The starting design is a 68-residue minibinder set against a Cthe-2314-like HEPN domain-containing protein from Bacillota.

Target: MSDVQIEGSFELLTQDEWDNYLGVNFFDNMNIGIERFGVSMNGFPDISHPRLAELIQDHNNKVGSLVITYALCRHYFDKGIPDDPWYISPGKEGQSIQYFPNFKEEHWMRRYWFNYFSDTFYMKLSSVWDSIIEILNHYYSLDYPIKLGTRKKVIDWLDKNVKHIASIFKEIEQNQLYINAKDYRNRASHGTSAASVTNTIKSQKDVWTEVHDRDSNGNLRLDENNKPIMKKVKAKSVISMSVGNYTNVPTIMENMEKYSVYSGLKIQEIISLVSVKGK

Starting design: SRKRRFRAFMRRSEDGDEITFAIFSEDITMTITHTNSELDEDESIRLALEELKELFGDDIEVIVYRVN

Folding the sequences together gives this model.
């Protein structure tokens, strides 16, 4: 008999909530108009212009998705998530544990959805930047395949051929907002979310546990009494407890908003240097 | 008297080799990650409950939320 319960729900936003959250100006400079590349509005097509238009529309769609994700993250933030950090040491058996004394049962789902959407936001913002690389790759006819390493190839080409644009990417890579966002994304995809406490007491061990013995088709093996046969397997178990450097929820929201504004301004700088009029 | 309550948000990796619990209580935040491709979700929940009991004693309650 288990003490485990399964519950949870995603809450839909009202129209008024959507209108409020989508009215922010943090993303105003992220959208791109195809006219910035000197393409005629009368649609004189050539093969490069139809593909450029497609890439720009894809970019703007990603910005729209990013704004929706922001609104969902802000919704749960505005419901209130008590996360004033405090710290107790030692915990049981000499562990150092960070506690959230004002965090109550009603705040679990708010914190969960906030973490989910903030992680998603940073991944989507990285995709917005990838779409800028795709636009540049096509506009300059570089035709690098879209895969790991393409960003570096495009930027290396820009450094040799269009130094002013390459300099903007180098500036971005040294900016603390970018560094924080990259670190946040890397932790979200490879381990503990940056919305979680980043310093942990870790235990890593092999644990022997029982699983159902199954044949090659996935069917349970049964004993002579028609009862499931169990076998012991070795699983690696990593347990991490929160200690120390916790990034609080207001800081995550502030960094998200500031990095969005910064990203929009840098996107506009890049696009203005690509302008056909400015050849 | 009040049991120590944990809320666990369980997610399986896309390749199926890992199951991760993001676990919250009133005064603790933690994660548990199990790596073994033969371990199903129910078996992993049982193992996580055993591990929590080792850390905090038997008088606990765990609520699991399956994240899609």

The binder's third strand, Thr29 to Thr35, pairs backbone to backbone with target residues Lys236 to Ser242. Its helix lies across target residues Lys205 to His212 and Ile239, while binder Arg7, Phe9 and Phe24 meet a target helix bearing Glu105, Trp108 and Tyr112. All structures and binding effects here come from computer prediction, not measurement.

Do the binder mutations H34Y and T35K tend to improve or spoil binding?

Result: They are predicted to spoil it badly. In the third strand, His34 rested against target Ser237 and Thr35 paired with target Lys236. The variant has no reliable placement. A lysine beside Lys236 may be repelled, but neither mutation is tested alone.

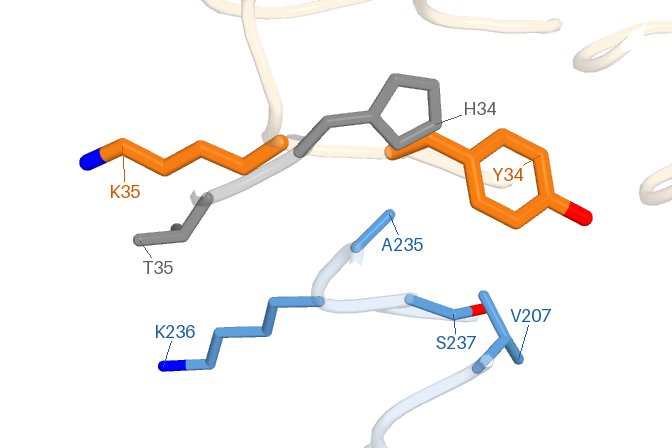
H34Y and T35K near target Lys236 and Ser237, with old side chains gray, new ones orange and target residues blue. Throughout, dashed lines are the polar contacts of just the one model drawn; the text goes by what most predictions agree on, which may be fewer bonds.

Does S25G leave the target more firmly bound than the starting design does?

Result: No, less firmly, by prediction. Loop residue Ser25 grazed target Phe103, and glycine grazes target Trp108. The binder shifts and loses salt bridges to target Lys231 and Arg214, perhaps because glycine loosens the loop.

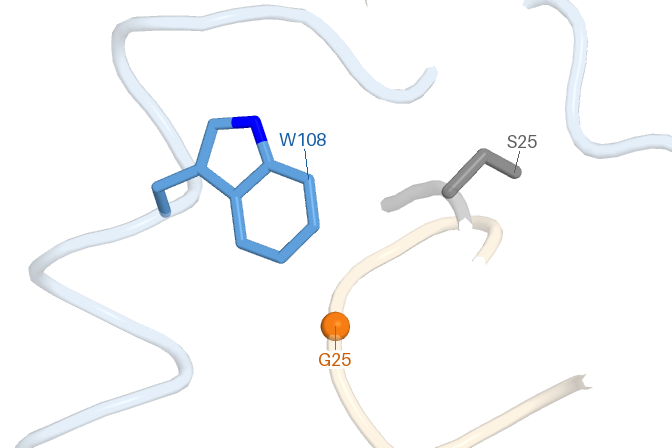
S25G near target Trp108, with the old binder overlaid on the new pose.

Does the A22T, M30A variant gain or lose affinity?

Result: It gains predicted affinity and becomes the best design so far, so both mutations carry forward. In the second strand, Thr22 reaches target Tyr112, where alanine had no steady contact. In the third, Ala30 keeps methionine's contact with target Met241. The binder resettles, bringing Arg11 against target Tyr116 and Phe24 against target Phe100 and Tyr112. Closer aromatic packing may explain the gain, though the credit cannot be divided.

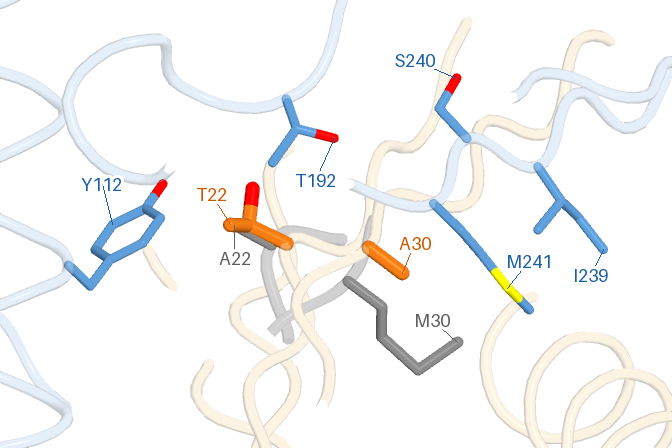
A22T and M30A with target Tyr112, Ile239 and Met241.

Does the F9A, E61D variant bind more tightly than the best design so far?

Result: No, it is expected to bind less tightly. First-strand Phe9 nestled against target Trp108, Met109 and Tyr112, and alanine loses that hold. Fourth-strand Glu61 only brushed target Asp3, so the missing ring seems the likelier cause.

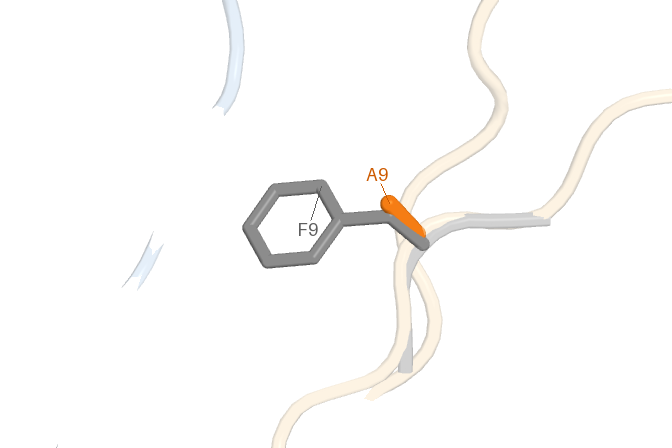
F9A, with the old binder overlaid on the new pose.

Does E43K confer improved recognition of the target?

Result: No, predicted recognition worsens sharply. From the binder's helix, Glu43 touched target Val211 and hydrogen-bonded to both the backbone and side chain of His212. Lysine cannot accept hydrogen bonds through its side chain, and it meets target Thr209 and Glu210 instead. The binder shifts and Arg7 loses target Glu105, suggesting that Glu43 anchors the wider interface.

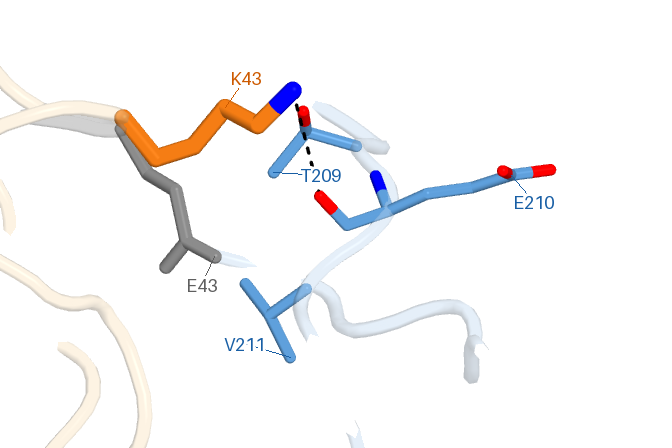
E43K with target Thr209, Glu210 and Val211, the old binder overlaid on the new pose.

Do E54K and Y65A tend to help or harm binding?

Result: The prediction is serious harm. Helix residue Glu54 formed a salt bridge with target Lys205, which now faces another positive charge. Fourth-strand Tyr65 lay against target Glu7, which alanine hardly reaches. Either change could contribute.

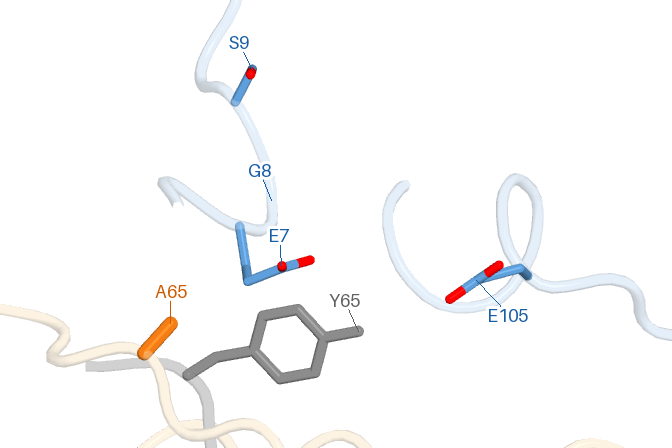
Y65A near target Glu7 and Glu105.

Do L47P and Y65L leave the target more firmly held?

Result: No, far less firmly in the model, which finds no dependable pose. Leu47 covered target Val207 and Thr209, and proline probably disrupts its helix. Tyr65, which met target Glu7, is also replaced, so the cause remains uncertain.

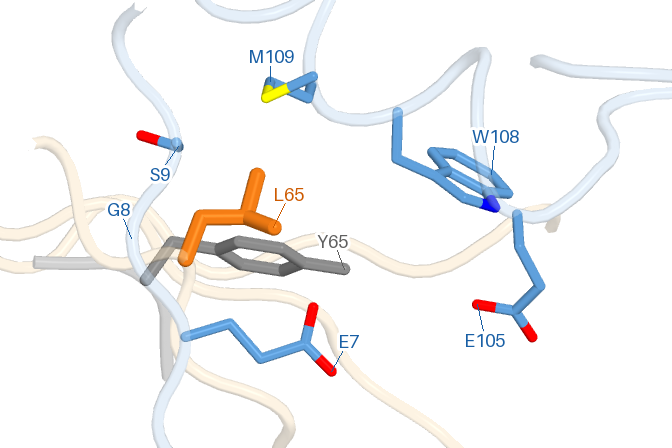
Y65L near target Glu7, Glu105 and Met109, with the variant overlaid on the earlier pose.

Does the E61Q variant gain or lose affinity?

Result: It loses computed affinity. Glu61 skimmed target Asp3, and glutamine skims Asp3 and Gln5. Elsewhere, binder Phe24 parts from target Tyr112. The faint local contacts do not explain the loss.

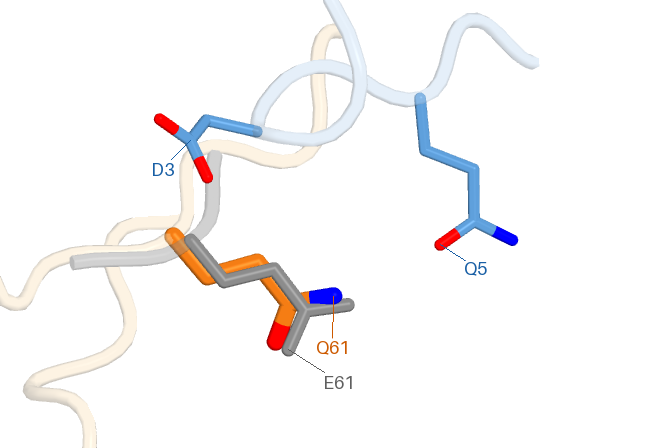
E61Q beside target Asp3 and Gln5.

Does the F24N, T31V variant bind more tightly?

Result: No, much less tightly, as modelled. Second-strand Phe24 sat among target Phe100, Trp108 and Tyr112, and the small, polar asparagine holds none of them. Val31 keeps the backbone pairing with target Ser240 but loses threonine's contact with target Thr192. Binder Arg7 and Phe9 also leave target Trp108, suggesting that these neighboring contacts depend on one another.

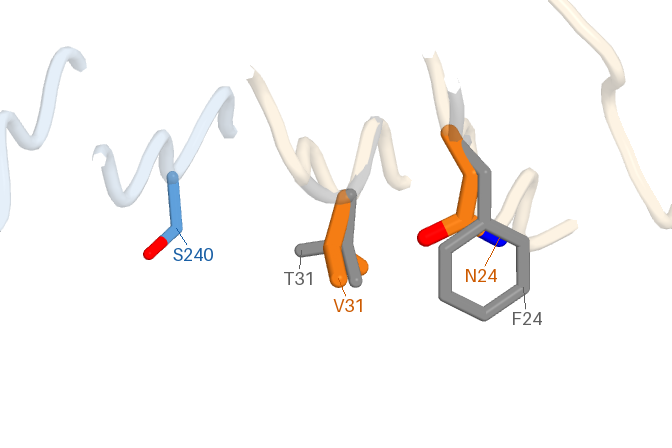
F24N and T31V with target Ser240, the old binder overlaid on the new pose.

Do F9L and F24L improve recognition?

Result: No, computed recognition is far poorer. Both phenylalanines lay against target Trp108 and Tyr112, and neither leucine keeps a steady contact as the binder shifts. Hydrophobicity alone seems insufficient for this pair, and flat rings probably fit the aromatic surface better.

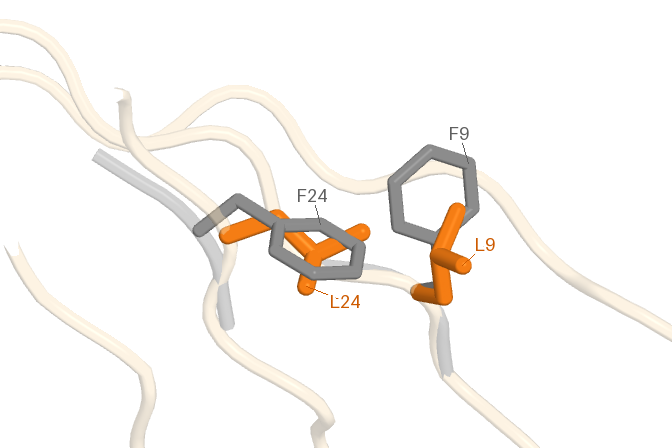
F9L and F24L, with the old binder overlaid on the new pose.

Do T22V and F24W tend to improve or spoil binding?

Result: They are expected to spoil it. Val22 loses threonine's contact with target Tyr112, and Trp24 loses the aromatic cluster that phenylalanine touched. Tryptophan may be too bulky, although valine's share is unknown.

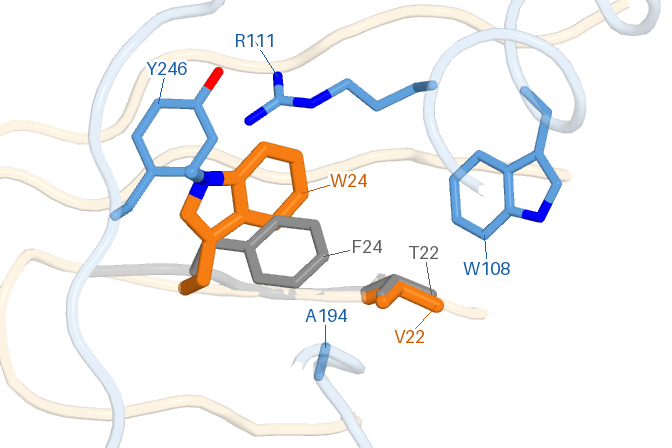
T22V and F24W near target Trp108, Arg111 and Tyr246, with the old binder overlaid on the new pose.

Do the helix mutations R46Y and E51R give a firmer hold on the target?

Result: No, the predicted hold is far weaker. Tyr46 loses arginine's hydrogen bond to the backbone of target Glu210. Arg51 keeps glutamate's contacts with target Ser237 and Ile239 and adds a hydrogen bond to Ser203, but brings positive charge close to Lys205. The binder shifts and Arg7 loses target Glu105. Repulsion may outweigh the added contacts.

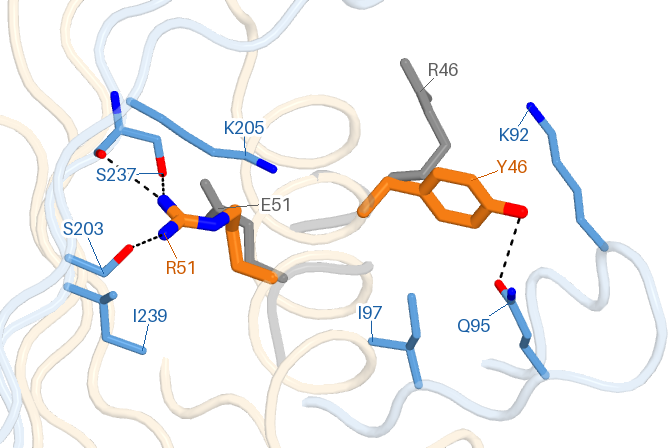
R46Y and E51R with target Ser203, Lys205, Ser237 and Ile239, the old binder overlaid on the new pose.

Does the E43D, E61K variant gain or lose affinity?

Result: Predicted affinity falls. Asp43 still touches target Val211 but loses the hydrogen bonds to His212, while Lys61 gains one to target Gln5. Position 43 may need glutamate's length as well as its charge, though changing Glu61 alone is also unfavorable.

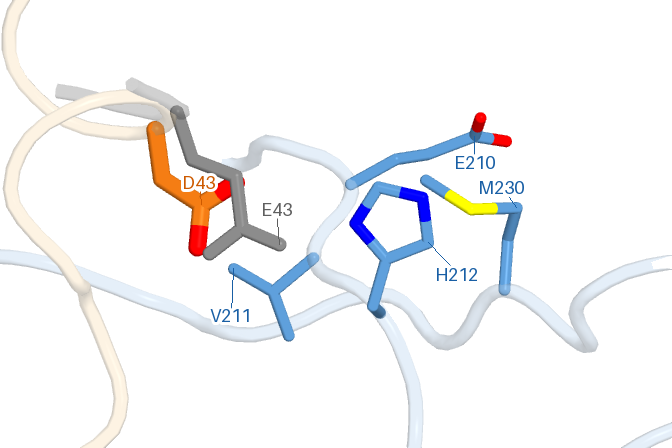
E43D near target Val211 and His212.

Does the T29I variant bind more tightly than the best design so far?

Result: Yes, more tightly by prediction, and the mutation is carried forward. Third-strand Thr29 touched target Phe100 and paired with Ser242. Isoleucine keeps both and also reaches target Tyr99 and Tyr246. Branched like threonine, it suits a strand, and its larger nonpolar surface probably fills this aromatic site better. Elsewhere, binder Val64 pairs with target Ile6.

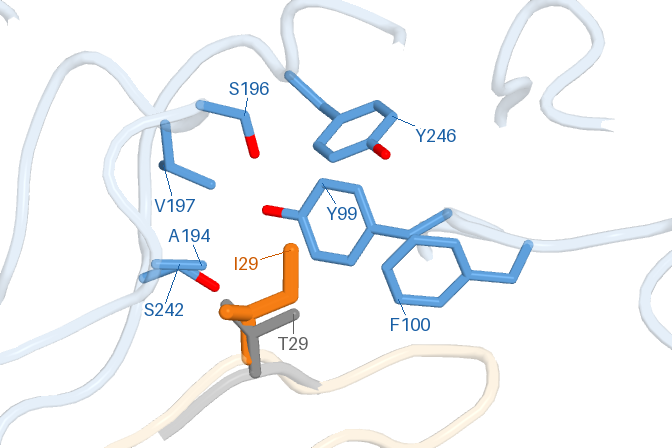
T29I among target Tyr99, Phe100, Ser242 and Tyr246.

Do D27P and E43K improve recognition?

Result: No, modelled recognition drops steeply, and no trustworthy pose emerges. Loop residue Asp27 lightly touched target Ile97 to Tyr99, while Glu43 bonded to target His212. E43K is already very unfavorable alone in an earlier design, so proline's part is unclear.

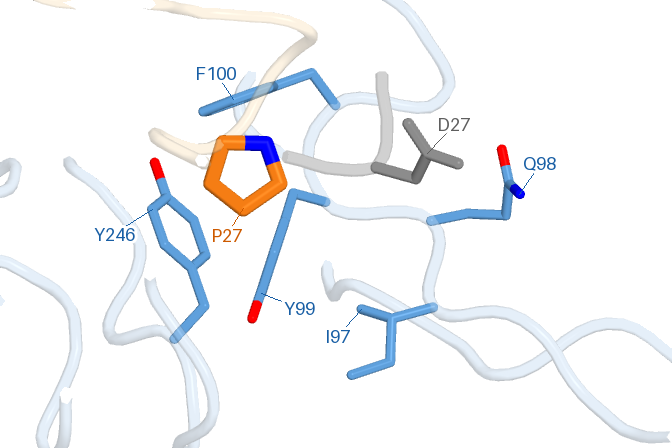
D27P near target Ile97 to Phe100, with the variant overlaid on the earlier pose.

Does R46I tend to improve or spoil binding?

Result: It seems to do neither in the prediction, and is not kept. Arg46 hydrogen-bonded to target Thr209 and the backbone of Glu210, whereas isoleucine has no steady partner. Some fourth-strand pairing with target Ile6 and Gly8 also disappears. The contacts do not explain why these losses cost so little.

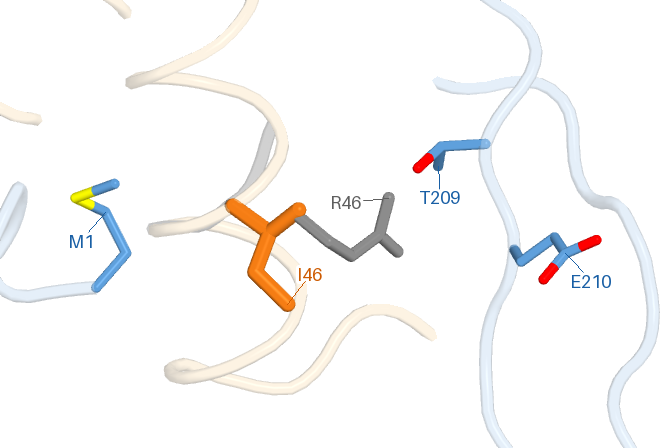
R46I near target Thr209 and Glu210.

The best design overall carries A22T, T29I and M30A, and is predicted to bind far better than the start, with a confidently modelled interface.

Final design: SRKRRFRAFMRRSEDGDEITFTIFSEDIIATITHTNSELDEDESIRLALEELKELFGDDIEVIVYRVN

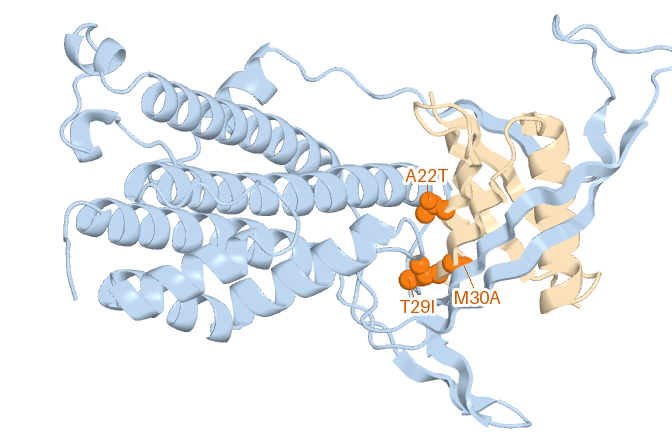
The final complex, with the target pale blue, the binder pale orange and the mutated side chains as orange spheres.

The predictions favor a binder that pairs its third strand with target Lys236 to Ser242 and covers the target's aromatic residues. They favor phenylalanine at binder positions 9 and 24, against target Trp108 and Tyr112, and a branched hydrophobic residue, isoleucine, at 29, among target Tyr99, Phe100 and Tyr246. Thr22 and a small Ala30 are favored as a pair. On the binder's helix, the preference is for Glu43 reaching target His212, with acidic Glu51 and Glu54 on the side facing target Lys205, while position 46 tolerates isoleucine.

The predictions disfavor glycine at 25, lysine at 43 and glutamine at 61. Less certainly, because the mutations come in pairs, they argue against resizing the two phenylalanines, putting proline in the helix, replacing Tyr65, and placing positive charge beside target Lys205 or Lys236.